Target, an ACT domain-containing protein from Alphaproteobacteria: MPAPSLTPPPPESRPTDPGRTACFAVLAEPDPASLPRVLELFAKRGLVPSSVQSRLFEPDETLHVDVQVPTLTRDESDYIARCLRAIPLVRQVLTSERHRALAEPQALIA

Starting antibody Fv: VH: EVQLVQSGAEVKKPGSSVKVSCKASGGTFRNSAFSWVRQAPGQGLEWMGAILPSAGYTNYAQKFQGRVTITADESTSTAYMELSSLRSEDTAVYYCARSEFIFDGFEYWGQGTLVTVSS VL: NFMLTQPHSVSESPGKTVTISCTRSSGSSSNSMVQWYQQRPGSAPTTVIDEDNKRPSGVPDRFSGSIDSSSNSASLTISGLKTEDEADYYCQSFDFSTVSDVFGGGTKLTVL

Every structure and outcome here came from computational prediction, and none was measured in a laboratory.

## Variant 1: VL 96

The mutation was tryptophan in place of VL Phe96 (numbering runs sequentially along each chain), whose ring lay against target Tyr79, Arg82, Cys83 and Ala86. The predicted outcome for target engagement was a large loss. No reliable pose emerged, perhaps because the larger indole did not fit this helical surface. The starting design remained the template.

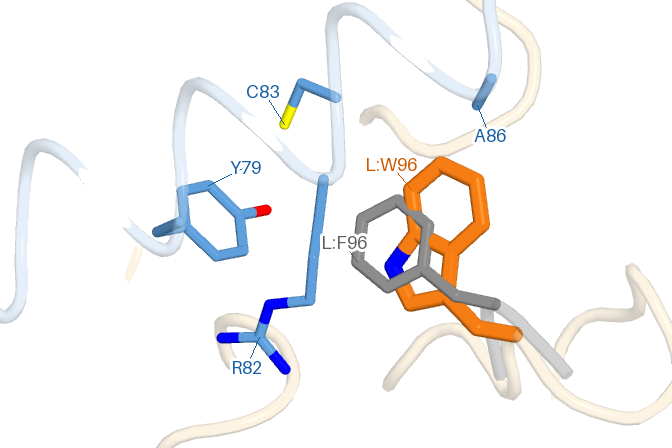
Tryptophan (orange) in place of VL Phe96 (gray), laid onto the template's pose beside target Tyr79, Arg82, Cys83 and Ala86 (blue). Only one of the repeated predictions is pictured each time, with dashes for its possible hydrogen bonds; the description keeps to bonds found in a majority of the models.

## Variant 2: VL 29, 30 and 32

Aspartates went in place of VL Ser29 and Ser30, which grazed target Arg82, and phenylalanine in place of VL Ser32, which grazed target Tyr79. With these mutations, the antibody was predicted to bind far worse, and the template stood. The complex could not be modelled confidently, and the faint original contacts did not explain the loss.

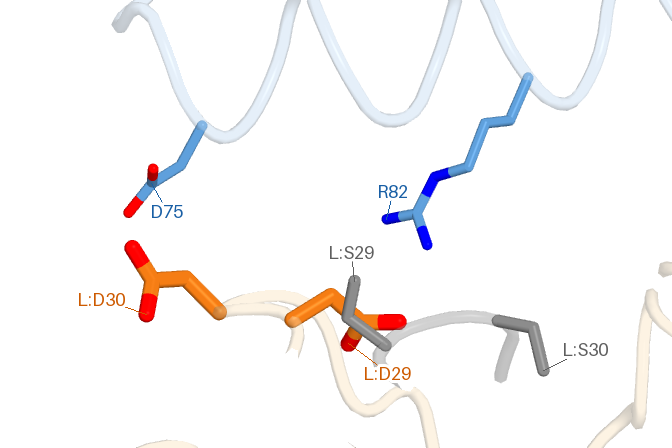
Aspartates in place of VL Ser29 and Ser30, overlaid on the template's pose with target Asp75 and Arg82.

## Variant 3: VL 96

This variant had tyrosine in place of VL Phe96, the ring against target Tyr79, Arg82, Cys83 and Ala86. Once tyrosine was in the sequence, expected affinity was far lower, so phenylalanine stayed. No dependable pose was found. Since tyrosine adds only a hydroxyl, the site may have lacked room for it or a partner for a buried polar group.

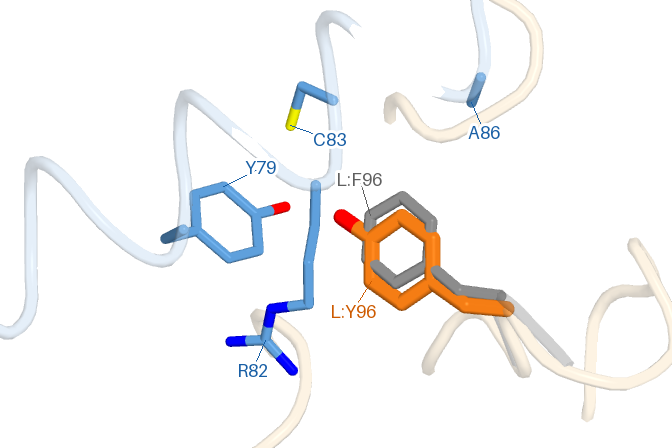
Tyrosine in place of VL Phe96, overlaid on the template's pose with target Tyr79, Arg82, Cys83 and Ala86.

## Variant 4: VH 100 and VL 96

Lysine in place of VH Glu100 came with glutamine in place of VL Phe96. The glutamate had made a backbone hydrogen bond to target Arg37 and rested on target Lys44, close to the like charge of target Glu40. The phenylalanine had covered target Tyr79, Arg82, Cys83 and Ala86. Relative to the template, the pair was predicted to strongly disfavor complex formation and was dropped. The pose was uncertain. Losing the ring may have outweighed any relief of charge repulsion, though neither mutation was tested alone.

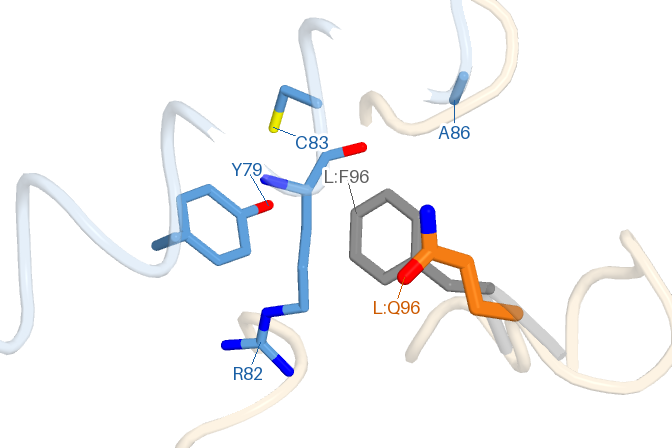
Glutamine in place of VL Phe96, overlaid on the template's pose with target Tyr79, Arg82, Cys83 and Ala86.

## Variant 5: VH 100, VL 32 and 33

Glycine went in place of VH Glu100, the acid near target Glu40, with tyrosine in place of VL Ser32 and aspartate in place of VL Met33. The serine had brushed target Tyr79, while the methionine had packed against it and made a backbone hydrogen bond to it. The computed outcome for engagement was an improvement, and this became the template.

In a shifted pose, VH Gly100 kept the backbone bond to target Arg37, and VL Tyr32 lightly touched target Tyr79 and Arg82. VL Asp33 formed a salt bridge with target Arg45 and both packed against and hydrogen-bonded to target Tyr79. VL Glu51 lost its salt bridge to target Lys44. Less repulsion near target Glu40 may have helped, but the contributions were not separated.

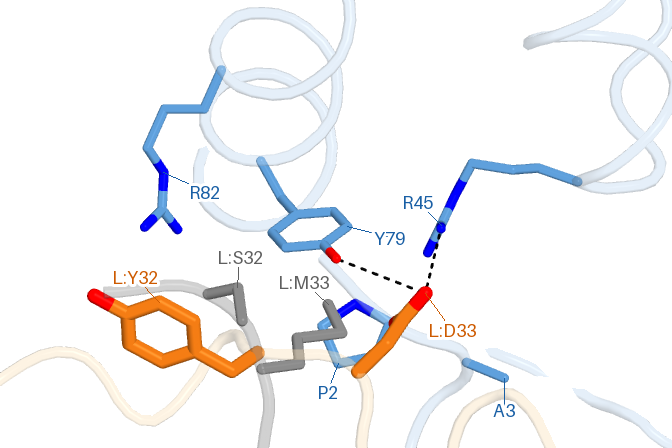
Aspartate in place of VL Met33 and tyrosine in place of VL Ser32, with target Arg45, Tyr79 and Arg82.

## Variant 6: VL 29 and 99

Lysine went in place of VL Ser29, which skimmed target Arg82, and arginine in place of VL Val99, which had no consistent contact. With both present, the antibody was predicted to bind better, and both were carried forward. The pose moved again, and VL Arg99 hydrogen-bonded to the backbone of target Arg85, while VL Lys29 found no steady partner. A polar side chain may have suited VL 99 better than valine did.

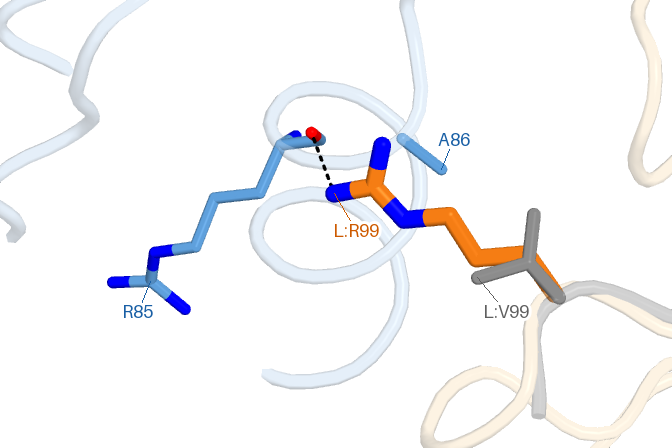
Arginine in place of VL Val99, with target Arg85 and Ala86.

## Variant 7: VL 33

Methionine returned in place of VL Asp33, which had a salt bridge to target Arg45, plus packing and a backbone hydrogen bond with target Tyr79. Once methionine was restored, predicted affinity was higher, making this the template. VL Met33 kept only the packing on target Tyr79, and VH Phe103 lost contact with target Ile87. The salt bridge may not have repaid the cost of stripping water from aspartate beside an aromatic ring.

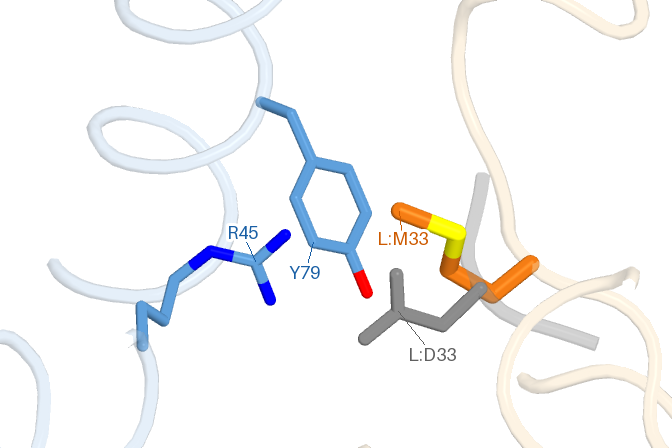
Methionine in place of VL Asp33, with target Arg45 and Tyr79.

## Variant 8: VH 101 and 103

Valine went in place of VH Phe101, which contacted target Arg37, Glu40, Leu41, Lys44 and Ile87, and isoleucine in place of VH Phe103, which contacted target Leu41, Cys83 and Ala86. Compared with the template, the modelled complex was strongly disfavored, and both rings were retained. No trustworthy pose remained. The smaller, branched side chains probably could not fill the same space across the target's helices, although either mutation could have dominated.

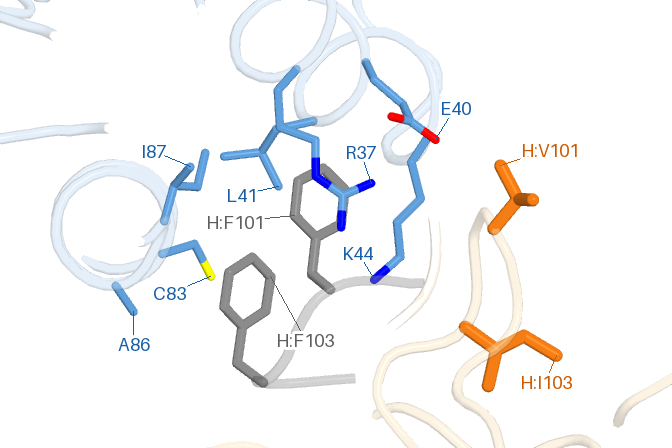
Valine and isoleucine in place of VH Phe101 and Phe103, overlaid on the template's pose with target residues including Leu41, Cys83 and Ile87.

## Variant 9: VL 32 and 99

Threonines went in place of VL Tyr32, by then without a stable contact, and VL Arg99, which bonded to the backbone of target Arg85. The predicted result for engagement was a large loss, leaving the template unchanged. The antibody could not be placed with confidence. Threonine, branched like valine, may have suited VL 99 poorly, or the tyrosine may have supported its own loop.

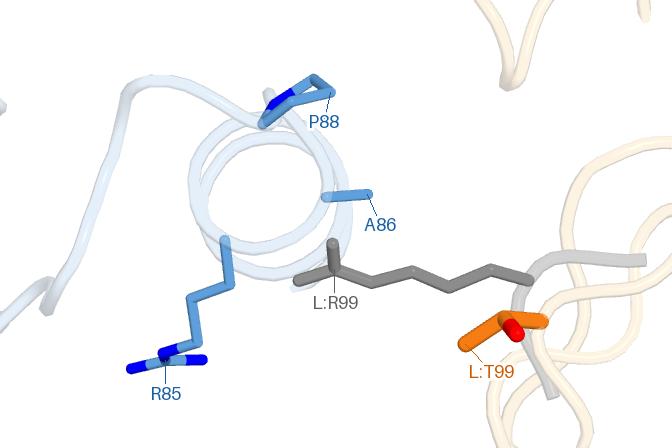
Threonine in place of VL Arg99, overlaid on the template's pose with target Arg85, Ala86 and Pro88.

## Variant 10: VL 29

Serine returned in place of VL Lys29, which had no lasting target contact. With serine there, the antibody was expected to bind about as well, and the template kept lysine. Serine made no steady contact either, suggesting that lysine had contributed little to variant 6.

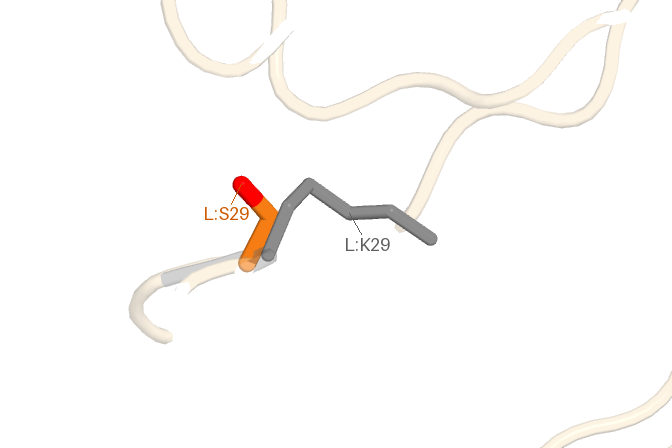
Serine in place of VL Lys29, with no target residue near enough to draw.

## Variant 11: VH 55 and 102, VL 33

This variant combined isoleucine in place of VH Ala55, valine in place of VH Ile102 and phenylalanine in place of VL Met33. On the target, the alanine had touched Pro88 and Leu89, the original isoleucine Ala86, and the methionine Tyr79. Once all three mutations were in, computed affinity was far lower, and none was kept.

VH Ile55 held the same partners, VH Val102 scarcely reached target Ala86, and VL Phe33 lay against target Arg45 and Tyr79. Looser packing at VH 102 or crowding by either larger residue could have been responsible.

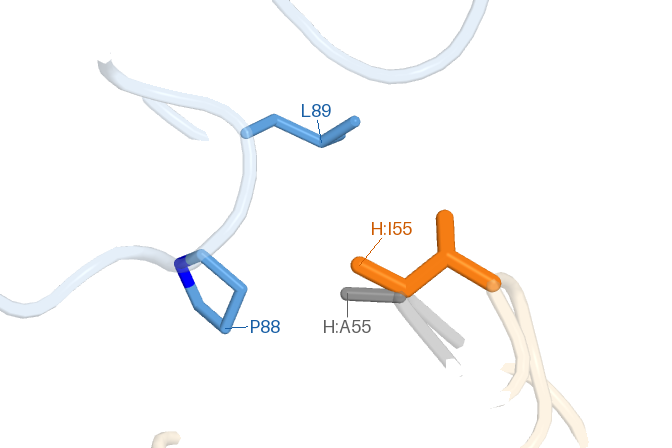
Isoleucine in place of VH Ala55, with target Pro88 and Leu89.

## Variant 12: VH 57, VL 31 and 96

Valine went in place of VH Tyr57, which rested on target Pro88, and tyrosine in place of VL Asn31, which had a backbone hydrogen bond to target Arg82. Tryptophan again went in place of VL Phe96, against the target helix spanning Tyr79 to Ala86. Relative to the template, the set was predicted to greatly disfavor binding and was discarded. No credible pose resulted. Tryptophan alone had been damaging in variant 1, so little could be inferred about the other mutations.

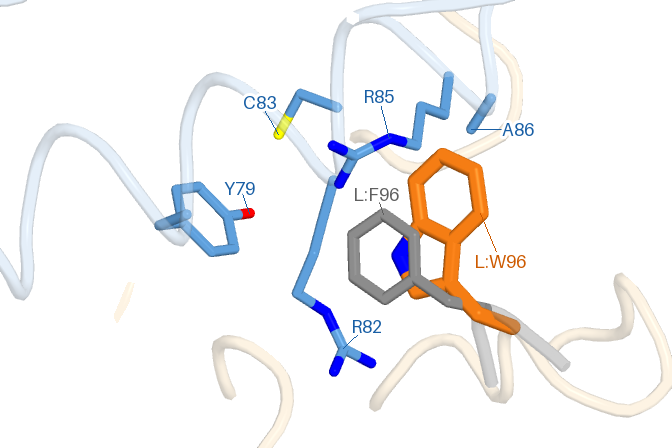
Tryptophan in place of VL Phe96, overlaid on the template's pose with target Tyr79, Arg82, Cys83, Arg85 and Ala86.

## Variant 13: VL 99

Asparagine went in place of VL Arg99, the hydrogen-bond partner of the target's Arg85 backbone. The predicted outcome for engagement was essentially no change, and arginine stayed. Asparagine lost the bond and only brushed target Ala86. That bond therefore seemed dispensable, and being polar without branching near the backbone may have mattered more.

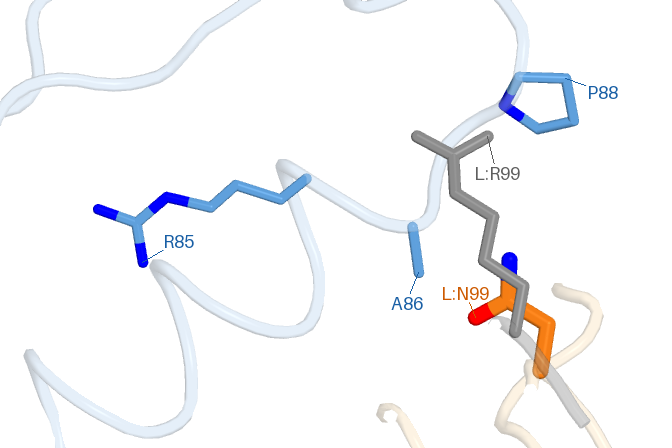
Asparagine in place of VL Arg99, with target Arg85, Ala86 and Pro88.

## Variant 14: VH 52 and 103

Isoleucine went in place of VH Leu52, which lay on target Pro88, and methionine in place of VH Phe103, which covered target Leu41, Cys83 and Ala86. With this pair, modelled binding was far worse, and the template stood. VH Ile52 still met target Pro88, but VH Met103 reached only target Cys83. The pose shifted, and VL Asn31 lost its backbone bond to target Arg82. As in variant 8, removing a ring was a plausible cause, but it was not isolated.

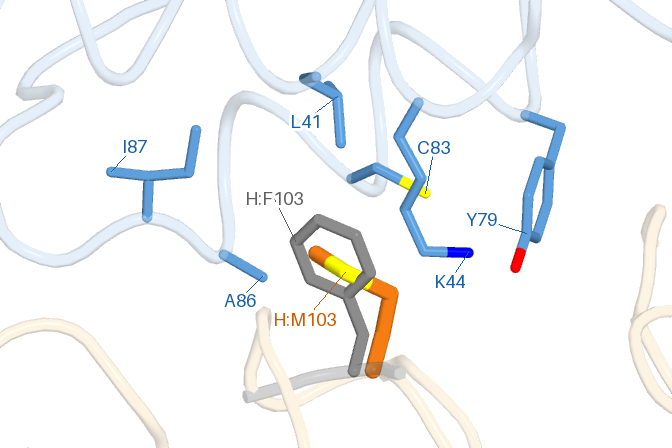
Methionine in place of VH Phe103, with target residues including Leu41, Cys83 and Ala86.

## Variant 15: VL 31 and 32

Arginine went in place of VL Asn31, with its backbone bond to target Arg82, and serine in place of VL Tyr32, which had no regular partner. Once both were introduced, expected affinity was far lower, and neither was adopted. The pose was unresolved. Repulsion from target Arg82 was one possible cause, and loss of the tyrosine, shared with variant 9, was another.

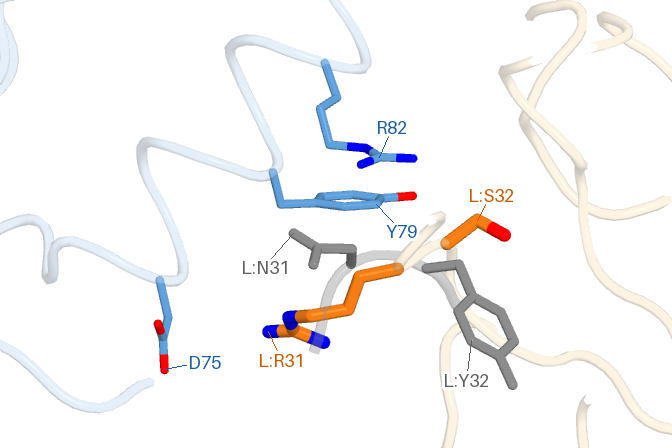
Arginine and serine in place of VL Asn31 and Tyr32, overlaid on the template's pose with target Asp75, Tyr79 and Arg82.

## The design and the target's preferences

Variant 7 was the best overall, with a confidently modelled interface and far better predicted binding than the start. It carried VH Gly100 and VL Lys29, Tyr32 and Arg99.

Its sequence: VH: EVQLVQSGAEVKKPGSSVKVSCKASGGTFRNSAFSWVRQAPGQGLEWMGAILPSAGYTNYAQKFQGRVTITADESTSTAYMELSSLRSEDTAVYYCARSGFIFDGFEYWGQGTLVTVSS VL: NFMLTQPHSVSESPGKTVTISCTRSSGSKSNYMVQWYQQRPGSAPTTVIDEDNKRPSGVPDRFSGSIDSSSNSASLTISGLKTEDEADYYCQSFDFSTRSDVFGGGTKLTVL

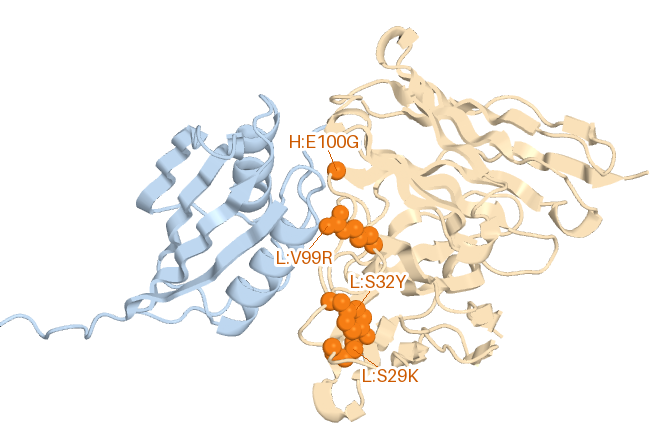
The final complex, with the target pale blue, the binder pale orange and side chains that differ from the start as orange spheres.

The predictions favored phenylalanines against the target's helices: VH Phe101 and Phe103 around target Leu41, and VL Phe96 on target Tyr79, Arg82, Cys83 and Ala86. The evidence was clearest at VL 96, where tyrosine and tryptophan each fared badly alone. The VH rings were changed only in combinations. Beside target Tyr79, methionine was preferred to aspartate at VL 33, despite the aspartate's salt bridge.

Around this core, the favored design set VH Leu52, Ala55 and Tyr57 on target Pro88, and VH Ile102 on target Ala86. The acids VH Asp104 and VL Glu51 paired with target Lys44, the latter also with target Arg45. Backbone hydrogen bonds linked VH Asn31 and Gly100 to target Arg37, and VL Asn31 to target Arg82.

VL 29 accepted serine or lysine, and VL 99 arginine or asparagine. On the weaker evidence of combined mutations, the predictions favored keeping VL Tyr32 and avoiding an acid near target Glu40, smaller hydrophobic residues at VH 101 to 103, and extra bulk at VH 55 or VL 33.